# Side-chain replacements in a minibinder for LsrA

The target is the bacterial autoinducer 2 import ATP-binding protein LsrA.

Target sequence: MNEPGIPPALELAGVSKRFGGLTVLDRLDLRLELSGMACILGPNGCGKTTLFNLITGALKPDEGTIRVYGARVGGLPPFEISRKGVGRKFQVPGIYPELTVAENIEVPLVAGGTGNGPLALLRRGGAAASHARRDELLDLCGLAAKAEHAVATISHGERQRLEIAMLLARGSRILLLDEPTAGMTALETQAICELVIELQRKHGRAVLLIEHDMGFVRALGCPIVVMVRGKMIAHGNYDEVSRDPAVIQSYLGRAR

Starting binder sequence: NLLKLVLAKVISEAAEQYGYSEEIMKRAEKAFNKILKDYGITKVYDDAESDRVLDLSMDYLNSQ

Structure prediction before any mutation:
Amino acid sequence: MNEPGIPPALELAGVSKRFGGLTVLDRLDLRLELSGMACILGPNGCGKTTLFNLITGALKPDEGTIRVYGARVGGLPPFEISRKGVGRKFQVPGIYPELTVAENIEVPLVAGGTGNGPLALLRRGGAAASHARRDELLDLCGLAAKAEHAVATISHGERQRLEIAMLLARGSRILLLDEPTAGMTALETQAICELVIELQRKHGRAVLLIEHDMGFVRALGCPIVVMVRGKMIAHGNYDEVSRDPAVIQSYLGRAR
Amino acid sequence: NLLKLVLAKVISEAAEQYGYSEEIMKRAEKAFNKILKDYGITKVYDDAESDRVLDLSMDYLNSQ
Repeated sequence: MNEPGIPPALELAGVSKRFGGLTVLDRLDLRLELSGMACILGPNGCGKTTLFNLITGALKPDEGTIRVYGARVGGLPPFEISRKGVGRKFQVPGIYPELTVAENIEVPLVAGGTGNGPLALLRRGGAAASHARRDELLDLCGLAAKAEHAVATISHGERQRLEIAMLLARGSRILLLDEPTAGMTALETQAICELVIELQRKHGRAVLLIEHDMGFVRALGCPIVVMVRGKMIAHGNYDEVSRDPAVIQSYLGRAR
Repeated sequence: NLLKLVLAKVISEAAEQYGYSEEIMKRAEKAFNKILKDYGITKVYDDAESDRVLDLSMDYLNSQ
């Protein structure tokens, strides 16, 4: 009996992380399907940032395995994990405030078209092909009208969409978004929500988000993982999670 | 003048190839500045020269 497996975009199995004896993640299991979306919800200090640091390779797991497209990555240096398609918002190199929006998108595009060694001068497309892809990303992320503006002059919400465009430009297929709506207006939050949904639904990206805003999480319509003190205490859709007694007791706080 | 943009491109390509770290970014910047000095380049005005400086900078960096 054979059952061919399609590996998920991301899988953590039994992952633990400790700092000086303090357990921050405790045998965490997490699965993000190909072109899937999941949201990590939990109070500050529950291990969400440590989780992203483990996935990107900024930290090494003490126990368990981390796989990206089926390949084990726990303990690899961050650039090797990035090469497998894992992109984290706010990674270095970051935004260049004195360059235009269009120029900031052009920067990561060069890495996708350039080989190593003496054949680099033979790469095809050059700046002209990069400009076409740049313009596609400007349209997708809703930044075409601001293409020639210096990034120093655009809003916080526009910078968030620019950073997502830059992740796409460098070829990221798994997007790790840490509180992408922080500091945004309601209209800006809606625009990011629509963009993230479109990237997952129409562009085949896998998306893992950390959030605190239940309204944004509800609007995404994706599976939710609730974490408290380094453990997953609930997993389900919005309706299941919002009604889970353990979630209400631990996360949604006091009645009054 | 496109010099800042080309430097940003050299740093980005080096980071994707070798990993991002302060060391790699400094090495990328050194390679870029060496190419400017060796070829007497003080300004870059078009895509062709931008691509040439990027390629020369990466060839130098990769030879180290």

All structures and binding effects described here come from computation rather than experiment.

## Candidate 1

What does D55->H do in the binder's third helix?

Prediction: It is predicted to impair binding greatly. D55 forms a salt bridge with target R123, which a mostly neutral histidine is unlikely to keep. The candidate cannot be placed reliably, so whether the lost charge or the new ring is responsible is unclear.

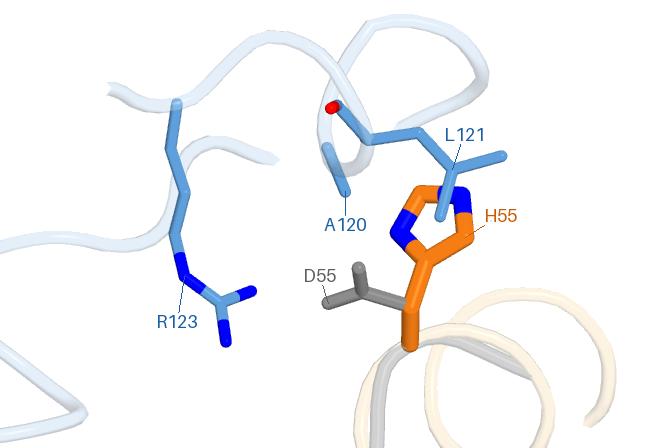
D55->H overlaid on the parent's pose near target L121 and R123, with the old side chain gray, the new one orange and target residues blue. Throughout, dashed lines are the polar contacts of just the one model drawn; only those that persist from model to model count as bonds in the text.

## Candidate 2

How does the binder fare with S12->Y in its first helix?

Prediction: Binding is predicted to improve greatly, and Y12 enters the parent sequence. Serine touches target V107 and hydrogen-bonds to its backbone. Tyrosine rests against target V107 and P108 and hydrogen-bonds to R170, so its ring probably covers nonpolar surface that serine cannot reach.

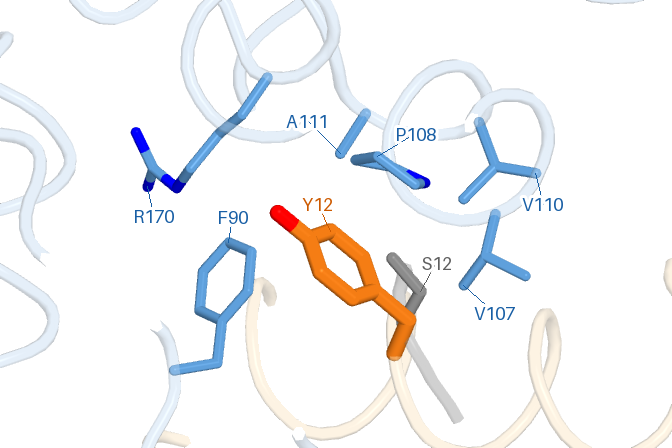
S12->Y among target V107, P108 and R170.

## Candidate 3

What follows from A8->R + G19->A, in the first helix and the next loop?

Prediction: The pair is predicted to impair binding severely. Binder A8 sits against target Y96 and V107, while G19 grazes target F79. No dependable pose emerges. Arginine may be too large for alanine's place, but neither replacement is tested alone.

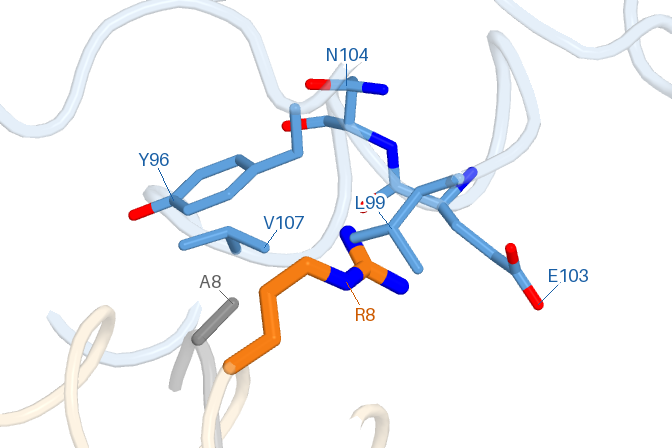
A8->R overlaid on the parent's pose near target Y96 and V107.

## Candidate 4

Does E22->Q in the second helix make a difference?

Prediction: Binding is predicted to stay about the same, so the parent sequence stands. Neither side chain holds a steady contact with the target. Binder Q17 loses its backbone hydrogen bond to target R83, at little apparent cost.

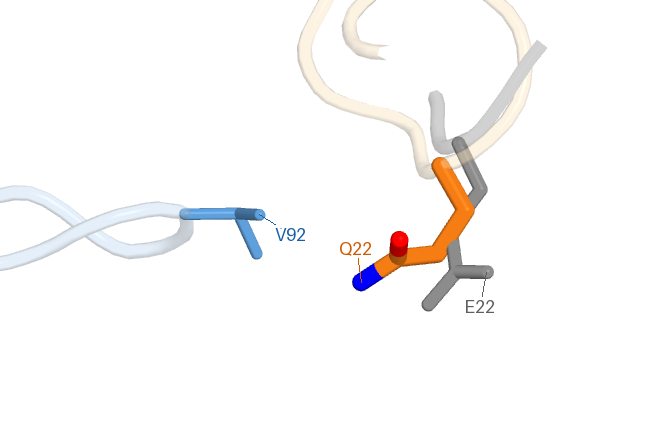
E22->Q near target V92.

## Candidate 5

What happens with Y20->D in the loop after the first helix?

Prediction: Predicted binding is essentially unchanged, and the parent sequence keeps Y20. Tyrosine lies against target V92 and P93, whereas aspartate meets F90 and hydrogen-bonds to the Q91 backbone. The binder shifts, bringing its A15 onto target F90 and its L54 onto target V110. These gains may be offset as binder A8 leaves target V107 and hydrogen bonds to target R83 disappear.

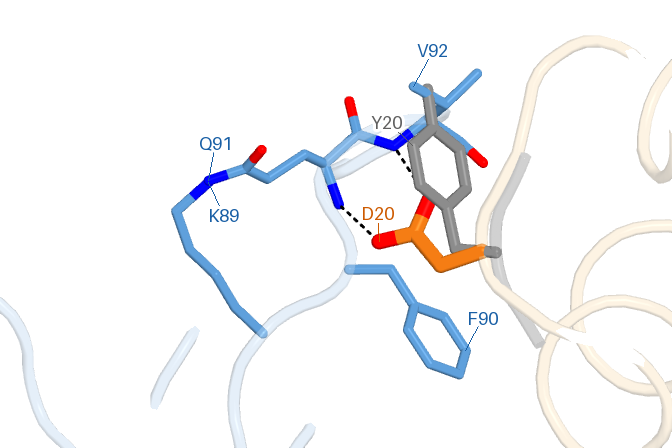
Y20->D near target F90, Q91 and V92, with the old binder overlaid on the new pose.

## Candidate 6

What is the effect of K4->Y, early in the first helix?

Prediction: It is predicted to impair binding sharply. Binder K4 only brushes target E98 and L99, yet the tyrosine candidate has no reliable placement. A positive charge near E98 may matter, though such faint contacts do not explain so large a loss.

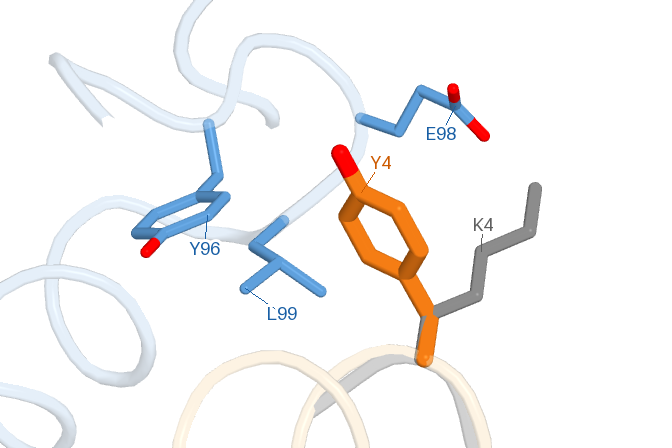
K4->Y overlaid on the parent's pose near target Y96, E98 and L99.

## Candidate 7

How does K9->N in the first helix turn out?

Prediction: This replacement is predicted to impair binding greatly. Binder K9 lies along target E106, V107 and V110 and forms a salt bridge with E106. Short, neutral asparagine probably supplies neither the reach nor the charge, although its own pose is uncertain.

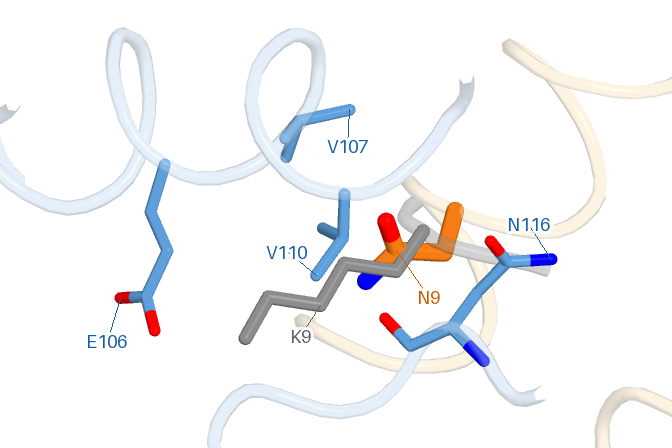
K9->N beside target E106, V107 and V110.

## Candidate 8

What does Y12->D do in the first helix?

Prediction: It is predicted to impair binding heavily. Aspartate still touches target V107 and turns the hydrogen bond with R170 into a salt bridge, but loses P108. Binder E16 also gains contact with R170. The charge pair apparently cannot make up for the ring's packing.

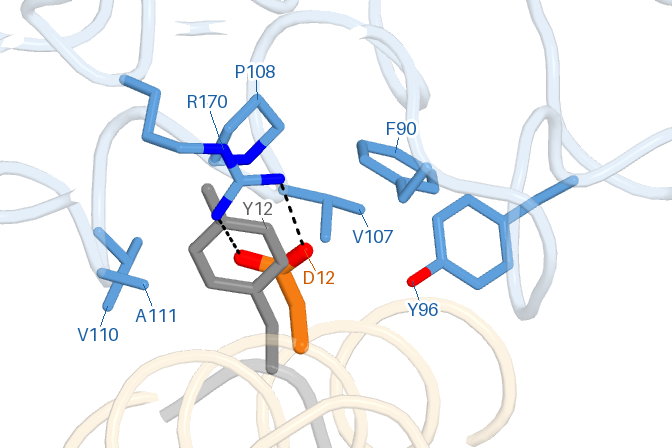
Y12->D among target V107, P108 and R170.

## Candidate 9

What comes of E13->A + D46->T, in the first helix and the loop before the third?

Prediction: Together they are predicted to improve binding, and both join the parent sequence. Binder E13 skims target V110 and R124, and alanine skims only V110. Binder position 46 has no lasting contact either way. The contacts do not explain the gain, and neither replacement can be credited alone.

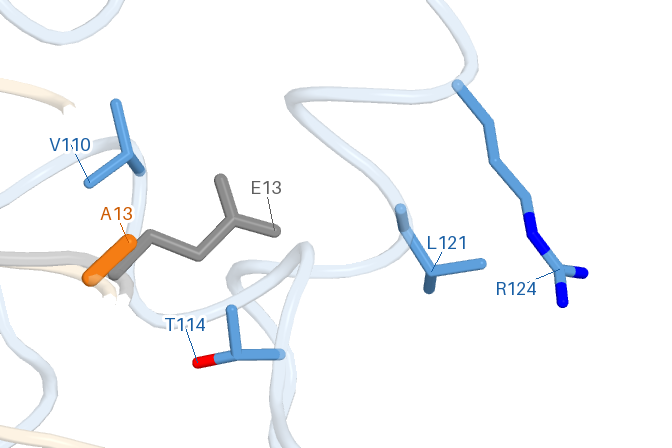
E13->A near target V110 and R124.

## Candidate 10

Does A15->S in the first helix change anything?

Prediction: The predicted effect on binding is negligible, and the parent sequence retains A15. Both side chains make only glancing contact with target F79, so the added hydroxyl seems to find no partner.

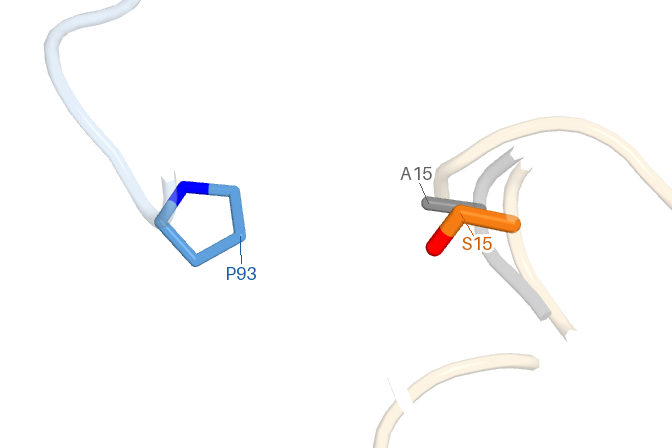
A15->S near target P93.

## Candidate 11

How about A13->S + G19->F, in the first helix and the adjoining loop?

Prediction: This combination is predicted to impair binding. Serine, like alanine, hardly reaches target V110, while phenylalanine expands glycine's faint contact with target F79 into packing against P77, P78 and F79. The loop may need glycine's flexibility, or serine may weaken the helix, but the contacts alone do not explain the loss.

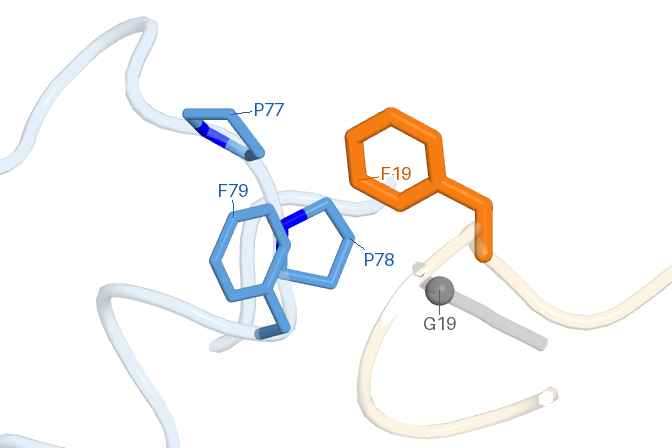
G19->F beside target P77, P78 and F79.

## Candidate 12

What results from A13->E + R52->K, in the first and third helices?

Prediction: They are predicted to impair binding. Where alanine grazes target V110, glutamate forms a salt bridge with R124. Binder D51 gains contacts with target G126 and A127, and binder position 52 still has no steady partner. These contacts leave the loss unexplained, though it fits candidate 9 in suggesting a preference for A13.

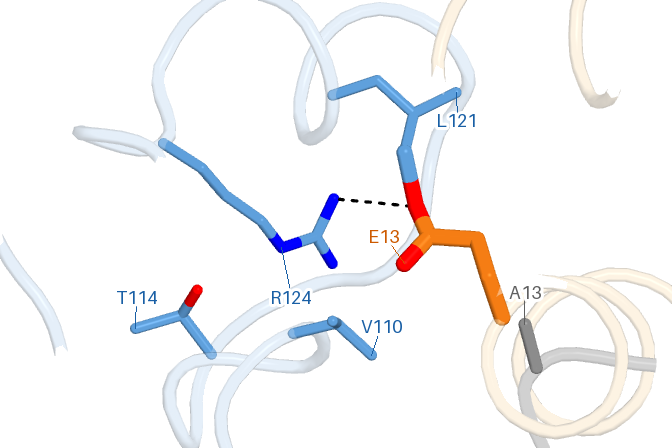
A13->E near target V110 and R124.

## Candidate 13

What if the first helix carries A8->M + K9->R + Y12->E?

Prediction: The set is predicted to impair binding drastically. In the parent sequence, these positions cover target V92, Y96, V107, P108 and V110 and make polar links to E106 and R170. The candidate finds no trustworthy pose. Losing the ring, as in candidate 8, or crowding position 8 could contribute, but the effects cannot be separated.

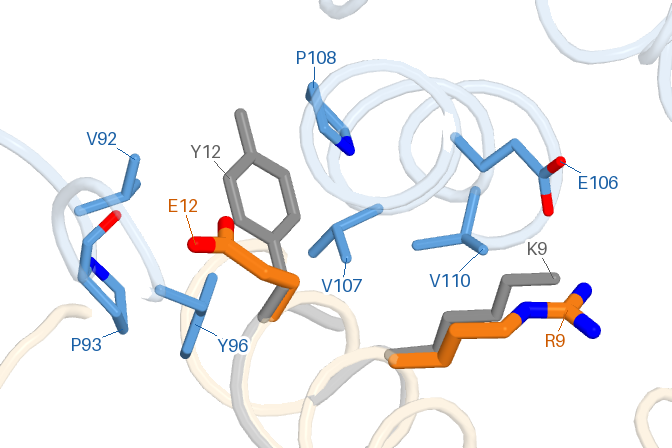
K9->R + Y12->E overlaid on the parent's pose near target E106, V107 and P108.

## Candidate 14

What do Y20->D + K30->E + D55->L do, across the first loop and the second and third helices?

Prediction: Binding is predicted to improve, and all three enter the parent sequence. Binder D20 gives up tyrosine's contact with target P93, touches F90 and V92, and hydrogen-bonds to the Q91 and V92 backbone. Binder L55 trades the salt bridge with target R123 for nonpolar contact with L122, while binder position 30 has no steady contact.

Elsewhere, binder A15 reaches target F90, binder E16 leaves target A111, and binder D47 meets target A128 while nearing the like-charged E106. No single replacement earns the credit, but the R123 salt bridge appears dispensable here.

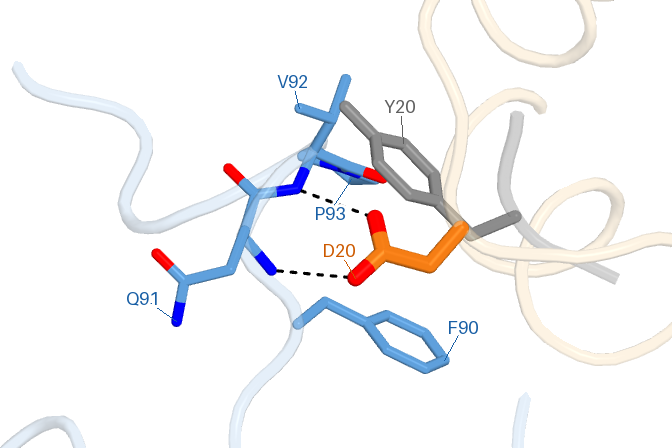
Y20->D beside target F90, Q91 and V92.

## Candidate 15

How does K9->M + L54->W + M58->L fare, in the first and third helices?

Prediction: It is predicted to impair binding greatly. Binder M9 touches target V107, V110 and A111 but lacks lysine's salt bridge with E106. Binder positions 54 and 58 both lose target P118. The binder shifts, and its D47 leaves target A127 and A128. New links from binder K4 to target E98, and from binder E16 to target G112 and G113, apparently fail to compensate.

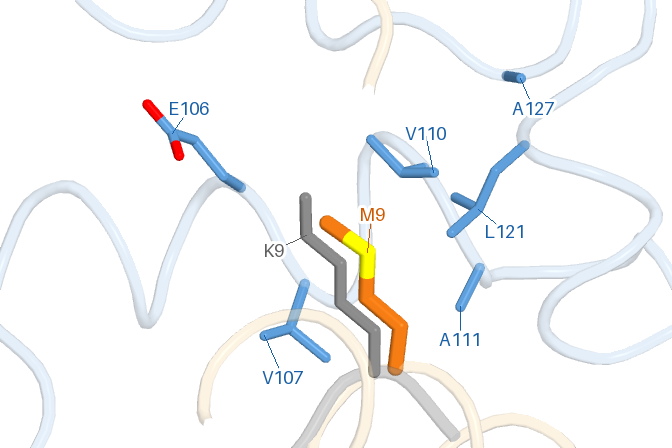
K9->M beside target E106, V107, V110 and A111.

## Candidate 16

What does E22->Q do in the second helix of the current parent sequence?

Prediction: It is predicted to improve binding and is kept. Both side chains rest against target V92. Binder K9 gains target A111, and binder E16 meets target G112 and hydrogen-bonds to the G113 backbone. The same replacement is neutral in candidate 4, so removing the charge may help only once this position lies against nonpolar V92.

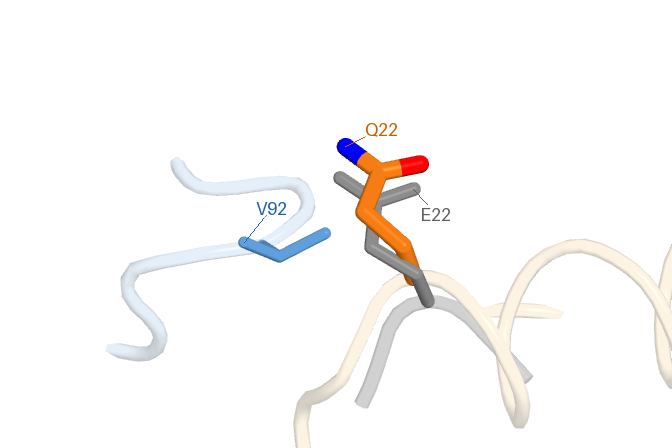
E22->Q beside target V92.

## What does this target want from a binder?

The best design is candidate 16, carrying S12->Y + E13->A + Y20->D + E22->Q + K30->E + D46->T + D55->L. Together these are predicted to improve binding greatly over the start, with a confidently modelled interface.

Final binder sequence: NLLKLVLAKVIYAAAEQYGDSQEIMKRAEEAFNKILKDYGITKVYTDAESDRVLLLSMDYLNSQ

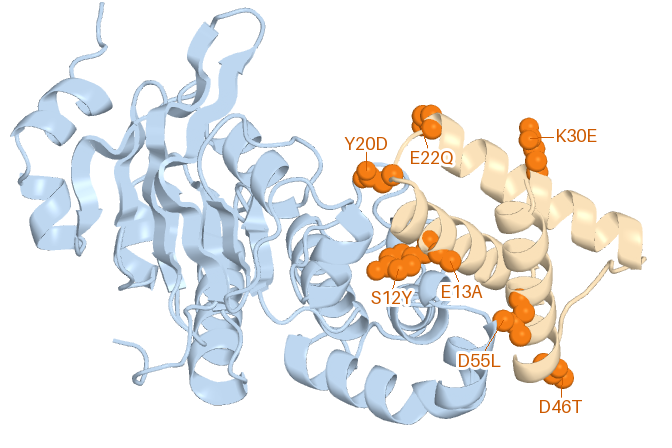
The final complex, with the target pale blue, the binder pale orange and side chains that differ from the start as orange spheres.

The predictions favor an interface built around the binder's first helix. Position 12 does best with tyrosine, whose ring finally lies among target F90, V107, P108, A111, G112 and R170. Lysine suits position 9, combining packing on target V107 and V110 with a salt bridge to E106, and position 4, which pairs with target E98. Alanine appears favored at binder positions 8 and 13, though only combined replacements test this.

Beyond that helix, the predictions favor neutral Q22 against target V92. As part of a group, they also favor D20 at the target's Q91 backbone and nonpolar L55 against target P118, L121 and L122. Binder D47 and D51 meet the target loop around A127.

The predictions argue against tyrosine at binder position 4, asparagine at 9, aspartate at 12 and histidine at 55, and more tentatively against bulk at 8 or 19. An added salt bridge or extra packing does not by itself ensure better predicted binding.